# Substitutions in a minibinder against an ArsR family regulator

The target is an ArsR family transcriptional regulator from Bacteroidota.

Target sequence: MTSLMERISEEELNKASNILKVIAHPVRMCIVDLLRDNNRLSVVELQGLLNLEQPIASQHLTLMQDKGILRSERVGKNRFYSLAKTDLTRVVDCIEHCLGGSK

Starting binder: MSEPLEELLEAFEEVAEALGELPEYFRNSDSPAIRRAYRNAEKAKRAFERLAEEVAELIEEERSS

Modelled complex:
């Protein structure tokens, strides 16, 4: 079996850790999960689903976009967010695979 | 080598903790998307806990060699 360090560089491990720490927040994890199940959602939809005031929701979304976890596009007057081809889900899957943890 | 693994361990633990802090009213929300997100969070929490255990074992093995 190859070790995690043989298949993933220290830089990739640090990147994965930083991404995970950004989403290590109840609201931000819920945003990730909602966007996994829904291709994209507007700020208004996320705000309503999460029962958050718009400035609070926007703050989380902007942080996650700035860290490369989300991408957004403007459609009319609305801004929609989706998962960037981000490594969050792929990072978790890759790390689980590299650790040899079968289920 | 163990410093990046320790950071990863900490990150997995933080994610698992955050997943356990989702509001309980999500469980019975009128929104199917929110109910599904809550159930997915419960499953994800267990997965991150297992990943943290595996990384902790790697750290222990590294210290023993």
């Amino acid at each position: 079996m190859t070790s995690l360090m043989e298949r993933i560089s220290e830089e990739e491990l640090n990147k994965a850790s930083n991404i995970l720490k950004v989403i290590a927040h109840p609201v931000r994890m819920c945003i990730v999960d909602l966007l996994r199940d829904n291709n994209r959602l507007s700020v208004v939809e996320l705000q309503g689903l999460l029962n958050l005031e718009q400035p609070i929701a926007s703050q989380h979304l902007t942080l996650m976009q700035d860290k490369g976890i989300l991408r957004s596009e403007r459609v009319g007057k609305n801004r929609f967010y989706s998962l960037a081809k981000t490594d969050l889900t792929r990072v978790v899957d890759c790390i689980e695979h590299c650790l040899g943890g079968s289920k | 080598m163990s410093e990046p693994l320790e950071e990863l361990l900490e990150a997995f633990e933080e994610v698992a903790e955050a997943l356990g802090e989702l509001p309980e009213y999500f469980r019975n929300s009128d929104s199917p998307a929110i109910r599904r997100a809550y159930r997915n969070a419960e499953k994800a929490k267990r997965a991150f806990e297992r990943l943290a255990e595996e990384v902790a074992e790697l750290i222990e093995e590294e210290r023993s060699s």

All structures and binding effects here are computed, and none of these binders has been made or measured.

## 1. E7N

Binder E7, in helix 1, has no assignable partner because the starting design cannot be placed reliably on the target. With asparagine there, predicted affinity is essentially unchanged. Removing this charge leaves the binding mode undefined.

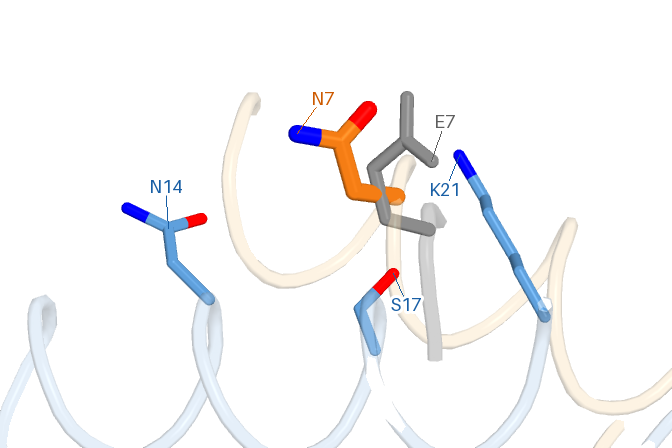
E7N near target N14, S17 and K21, with the old side chain gray, the new one orange and target residues blue. These views use one predicted model apiece and draw its polar contacts as dashes; some don't hold up in repeat predictions, and the text doesn't count them.

## 2. L19W

Tryptophan replaces binder L19, another helix 1 residue without known contacts. The mutant comes out level in the prediction. The larger hydrophobic side chain does not settle the pose.

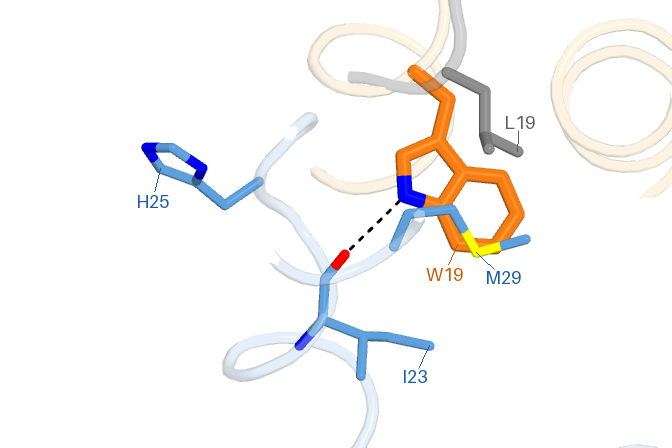
L19W with target I23, H25 and M29.

## 3. F26W

In helix 2, binder F26, whose partners are also unknown, becomes tryptophan. The substitution is computed to be neutral. Docking remains uncertain, so little can be learned about this site.

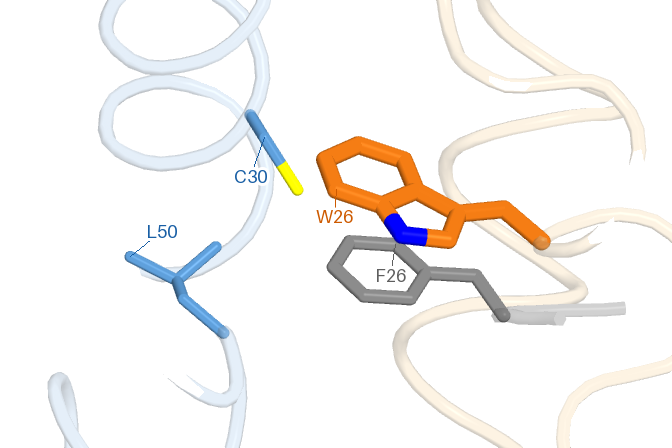
F26W with target C30 and L50.

## 4. Y25W and F48L

This mutant enlarges binder Y25 in helix 2 and shrinks F48 in helix 3, neither with established contacts. It is inferior by the score, and the starting design remains the incumbent. There is still no reliable pose to explain the drop.

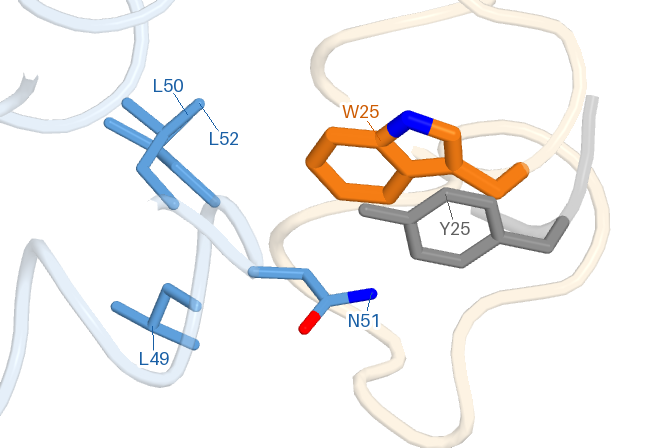
Y25W with target L49, L50, N51 and L52.

## 5. A37M

Binder A37, in helix 3 and likewise without a defined partner, becomes methionine. The modelled interface improves greatly, and this mutant becomes the incumbent.

A definite pose emerges, with binder M37 resting against target M29, C30 and L99. The long, flexible, nonpolar side chain probably reaches a hydrophobic patch that alanine is too short to fill, anchoring the binder.

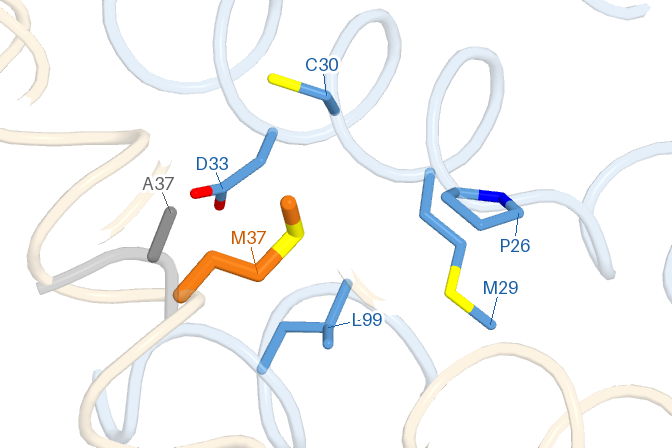
A37M with target P26, M29, C30, D33 and L99, the old binder laid onto the new pose.

## 6. E7N and Y25E

In the incumbent, binder E7 forms a salt bridge with target K21, and binder Y25 hydrogen-bonds to the backbone of target L50. Changing them to asparagine and glutamate is expected to reduce affinity sharply.

Binder N7 only grazes the target, E25 has no lasting partner, and binder I34 loses target C30. Glutamate lacks tyrosine's reach and donor group, which may matter, but the lost salt bridge could also contribute.

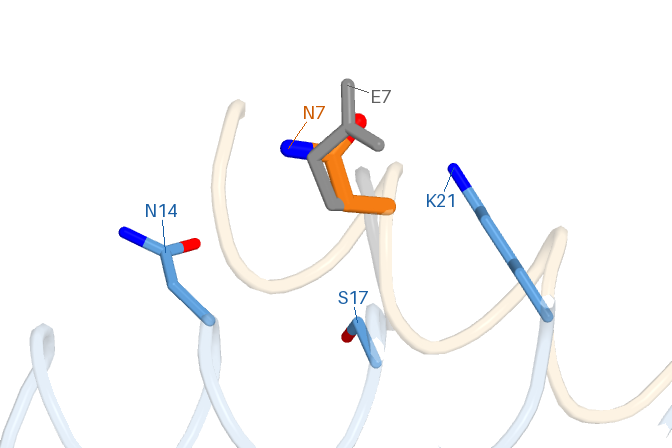
E7N with target N14, S17 and K21.

## 7. I34V

Binder I34, in helix 3, lies against target C30 and L34. Trimming it to valine makes little difference to the prediction, so isoleucine stays. Valine keeps C30 but loses L34, suggesting that a smaller nonpolar group suffices.

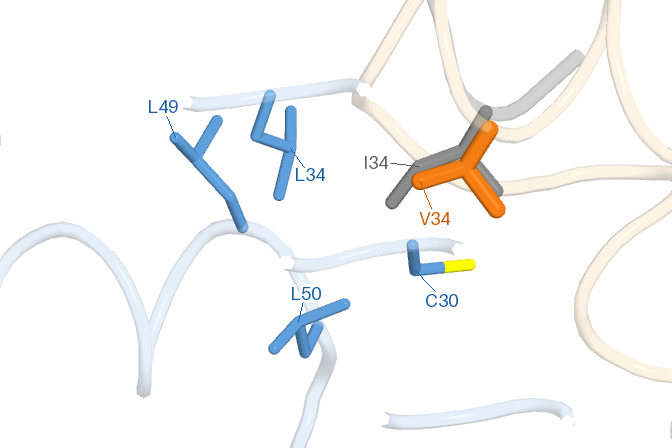
I34V with target C30, L34, L49 and L50.

## 8. A11G and V15N

Both substitutions fall in helix 1, where binder A11 touches target S17, L20 and K21, and binder V15 meets target L20, A24 and M29. The pair is computed to be highly unfavorable.

The pose is no longer reliable. Glycine can destabilize a helix, and asparagine brings a polar amide to a nonpolar surface; either could be responsible.

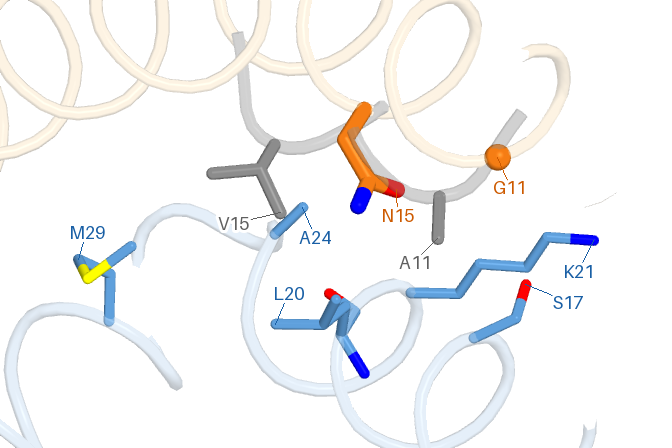
A11G and V15N with target S17, L20, K21, A24 and M29.

## 9. A18T

Threonine replaces binder A18, which nestles against target A24, H25 and M29. The mutant roughly ties with the incumbent in the prediction and is not kept. Threonine retains those neighbors, adds target P26 and hydrogen-bonds to the A24 backbone. Its poorer helix propensity may offset these gains.

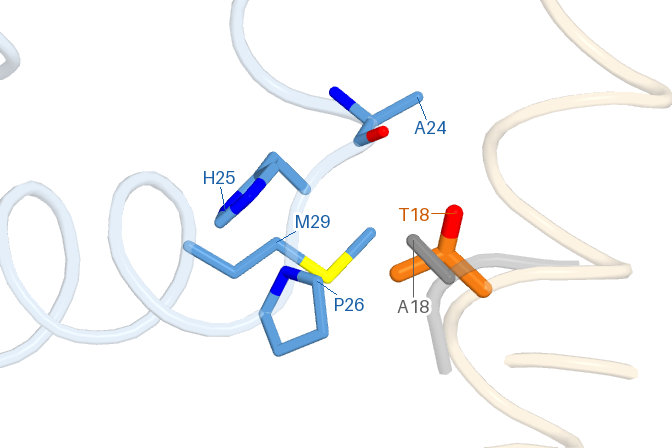
A18T with target A24, H25, P26 and M29.

## 10. P23L

Binder P23, in the loop after helix 1, contacts target P26. With leucine in its place, the modelled interface deteriorates severely.

Leucine finds no consistent partner, and the disturbance spreads: binder M37 loses target M29 while gaining D33. Proline's rigidity probably helps hold the helices in position.

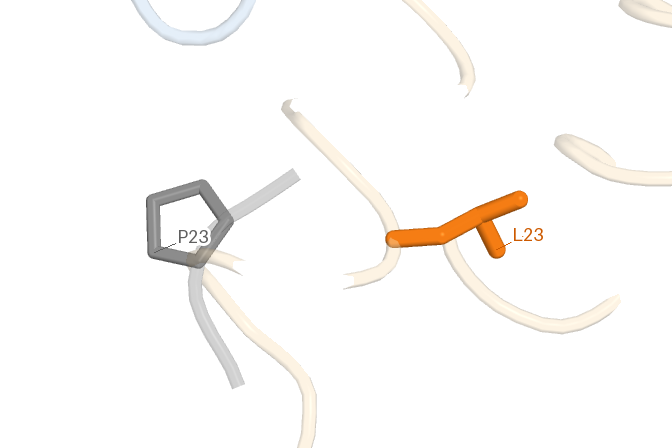
P23L, with the old binder laid onto the new pose and no target residue close enough to draw.

## 11. I34K

Lysine now replaces binder I34, the neighbor of target C30 and L34. This is expected to reduce affinity.

Lysine makes no stable contact, the pose shifts, and binder M37 parts from target M29 and L99. Since valine is tolerated, the site seems to need nonpolar character more than an exact size.

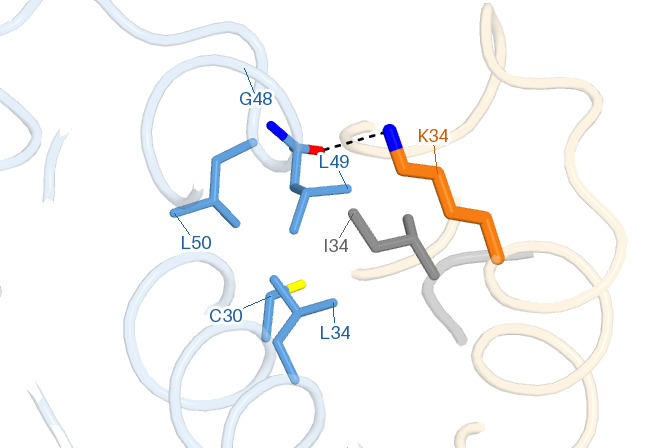
I34K with target C30, L34, G48, L49 and L50.

## 12. E14Q and V15A

Binder E14 leans on target K21, while binder V15 covers target L20, A24 and M29. The glutamine and alanine mutant comes out far behind in the prediction.

Its placement becomes uncertain, perhaps from lost charge complementarity or lost hydrophobic bulk. Both mutants that alter V15 lose the pose, although neither isolates it.

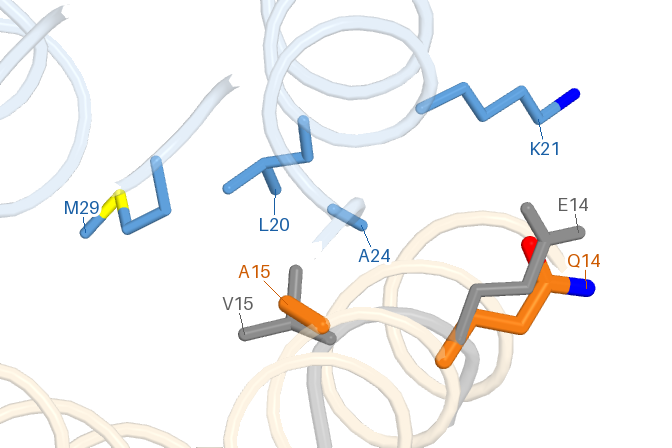
E14Q and V15A with target L20, K21, A24 and M29.

## 13. L8R

Binder L8, in helix 1, shares a backbone hydrogen bond with target S17. Arginine here is computed to be strongly unfavorable, leaving no dependable pose.

A side-chain swap need not break a backbone bond. More likely, the long, charged group fits poorly beside nonpolar target residues such as L13 and L20.

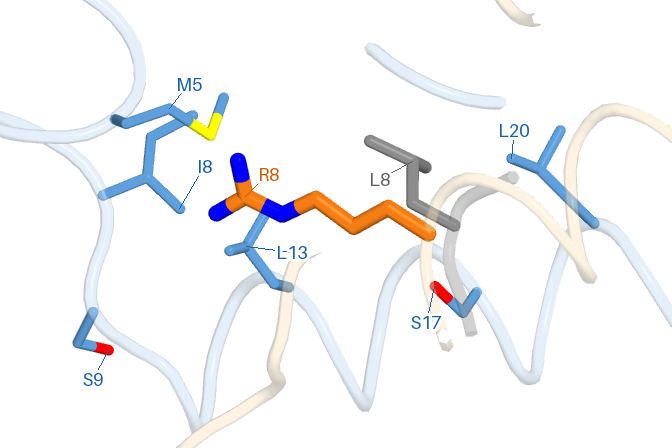
L8R with target M5, I8, S9, L13, S17 and L20, the mutant laid onto the earlier pose.

## 14. A18N and L19S

At the end of helix 1, binder A18 touches target A24, H25 and M29, and binder L19 touches target M29 and L99. Making both polar is expected to reduce affinity greatly.

The model can no longer place the binder. Losing nonpolar cover around target M29 is a plausible cause, though the two effects cannot be separated.

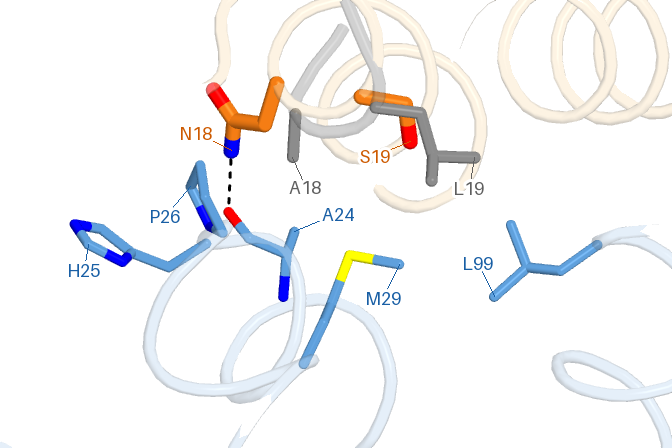
A18N and L19S with target A24, H25, P26, M29 and L99.

## 15. E7N and A33K

Binder E7 pairs with target K21, and binder A33, in helix 3, only brushes target D33, L34 and D37. The asparagine and lysine mutant is superior by the score and becomes the incumbent, retaining A37M.

Binder N7 hydrogen-bonds to target N14, and binder K33 lies along target D33 and L34, although binder R36 loses its salt bridge to target D37. Lysine's length and charge plausibly suit this acidic edge, but neither substitution can take sole credit. The result also points to Y25E as the likelier liability in mutant 6.

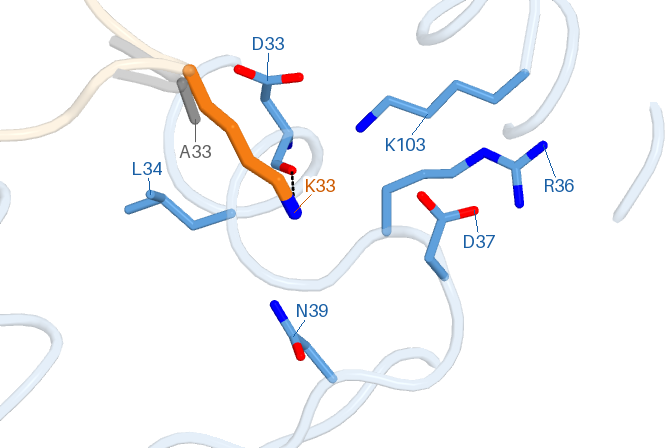
A33K with target D33, L34, R36, D37, N39 and K103.

## 16. P4A

Alanine replaces binder P4, which meets target E10 and L13 at the start of helix 1. Predicted affinity hardly moves, and the incumbent stands. Alanine keeps both contacts, and the backbone of binder M1 gains a hydrogen bond to target E10, so the proline ring appears dispensable.

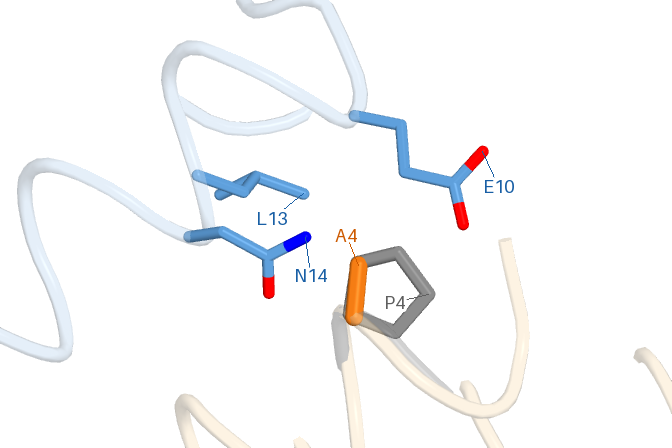
P4A with target E10, L13 and N14.

## 17. F12Y and E54R

Binder F12 contacts target L20, and binder E54, in helix 3, contacts target M1. Together the substitutions are computed to be about neutral and are not adopted. Tyrosine preserves the ring against L20, while arginine has no persistent partner. Small gains and losses elsewhere may cancel.

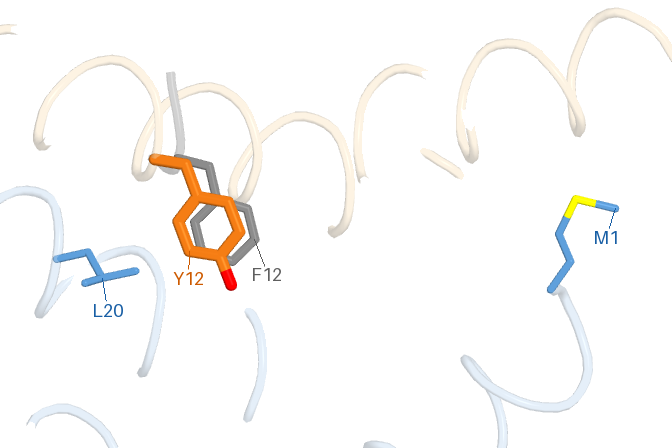
F12Y with target M1 and L20.

## 18. F48R

Binder F48, in helix 3, rests on target C98. With arginine there, the modelled interface deteriorates drastically and the pose becomes unreliable. A charged group probably cannot replace the ring against this cysteine, and it may also disturb the binder's own core.

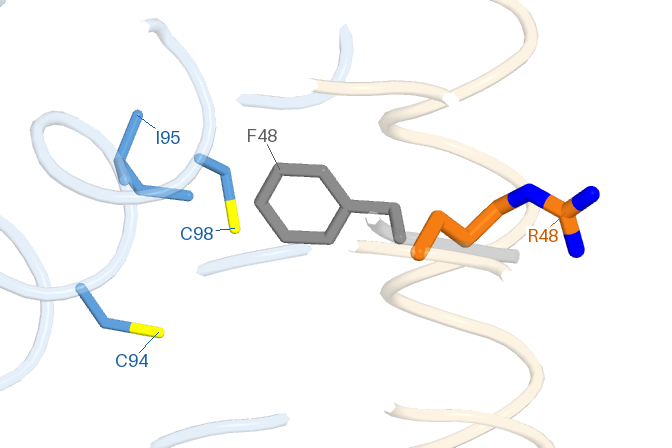
F48R with target C94, I95 and C98.

## 19. P4A and F48R

This mutant changes both binder P4, beside target E10 and L13, and binder F48, beside target C98. It falls far behind the incumbent in the prediction.

A pose survives and alanine keeps its contacts, but arginine holds none. The single mutants implicate F48R, which P4A does not rescue.

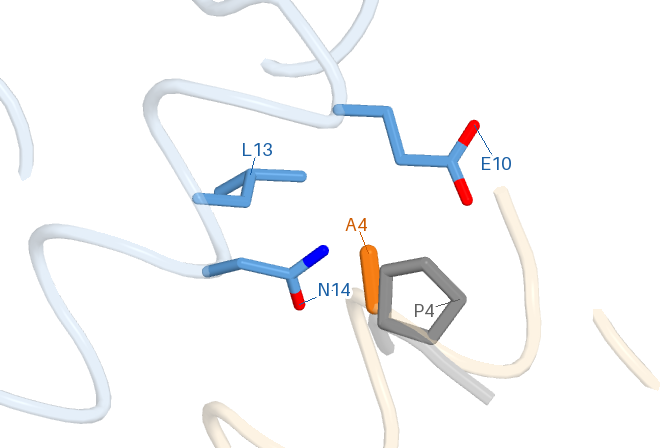
P4A with target E10, L13 and N14.

## The resulting design

The best design overall is mutant 15, carrying E7N, A33K and A37M. It is far superior to the start by the score, with a confidently modelled interface.

Final binder: MSEPLENLLEAFEEVAEALGELPEYFRNSDSPKIRRMYRNAEKAKRAFERLAEEVAELIEEERSS

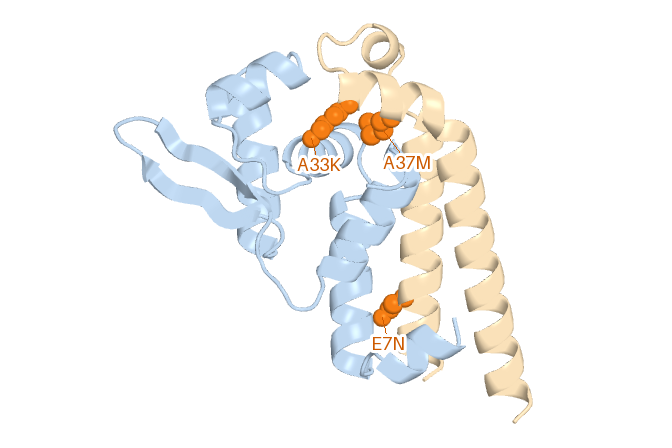
The final complex, with the target pale blue, the binder pale orange and side chains that differ from the start as orange spheres.

## What the target wants

The predictions favor a largely hydrophobic interface. Its clearest anchor is methionine at binder position 37, against target M29, C30 and L99. It is supported by isoleucine or valine at 34 near target C30, phenylalanine at 48 on target C98, and proline at 23 beside target P26.

Along binder helix 1, they favor leucine at 8 and a small residue, alanine or threonine, at 18. Paired substitutions suggest also keeping binder A11, V15 and L19, which cover the target surface from S17 to M29, and Y25 in helix 2.

Polar groups appear to belong at the rim, where binder N7 and K33 help as a pair and binder E10 and E14 face target K21. The changes to avoid, by these predictions, are positive charges at binder positions 8, 34 and 48, leucine in the loop at 23, and probably any loss of nonpolar packing along helix 1.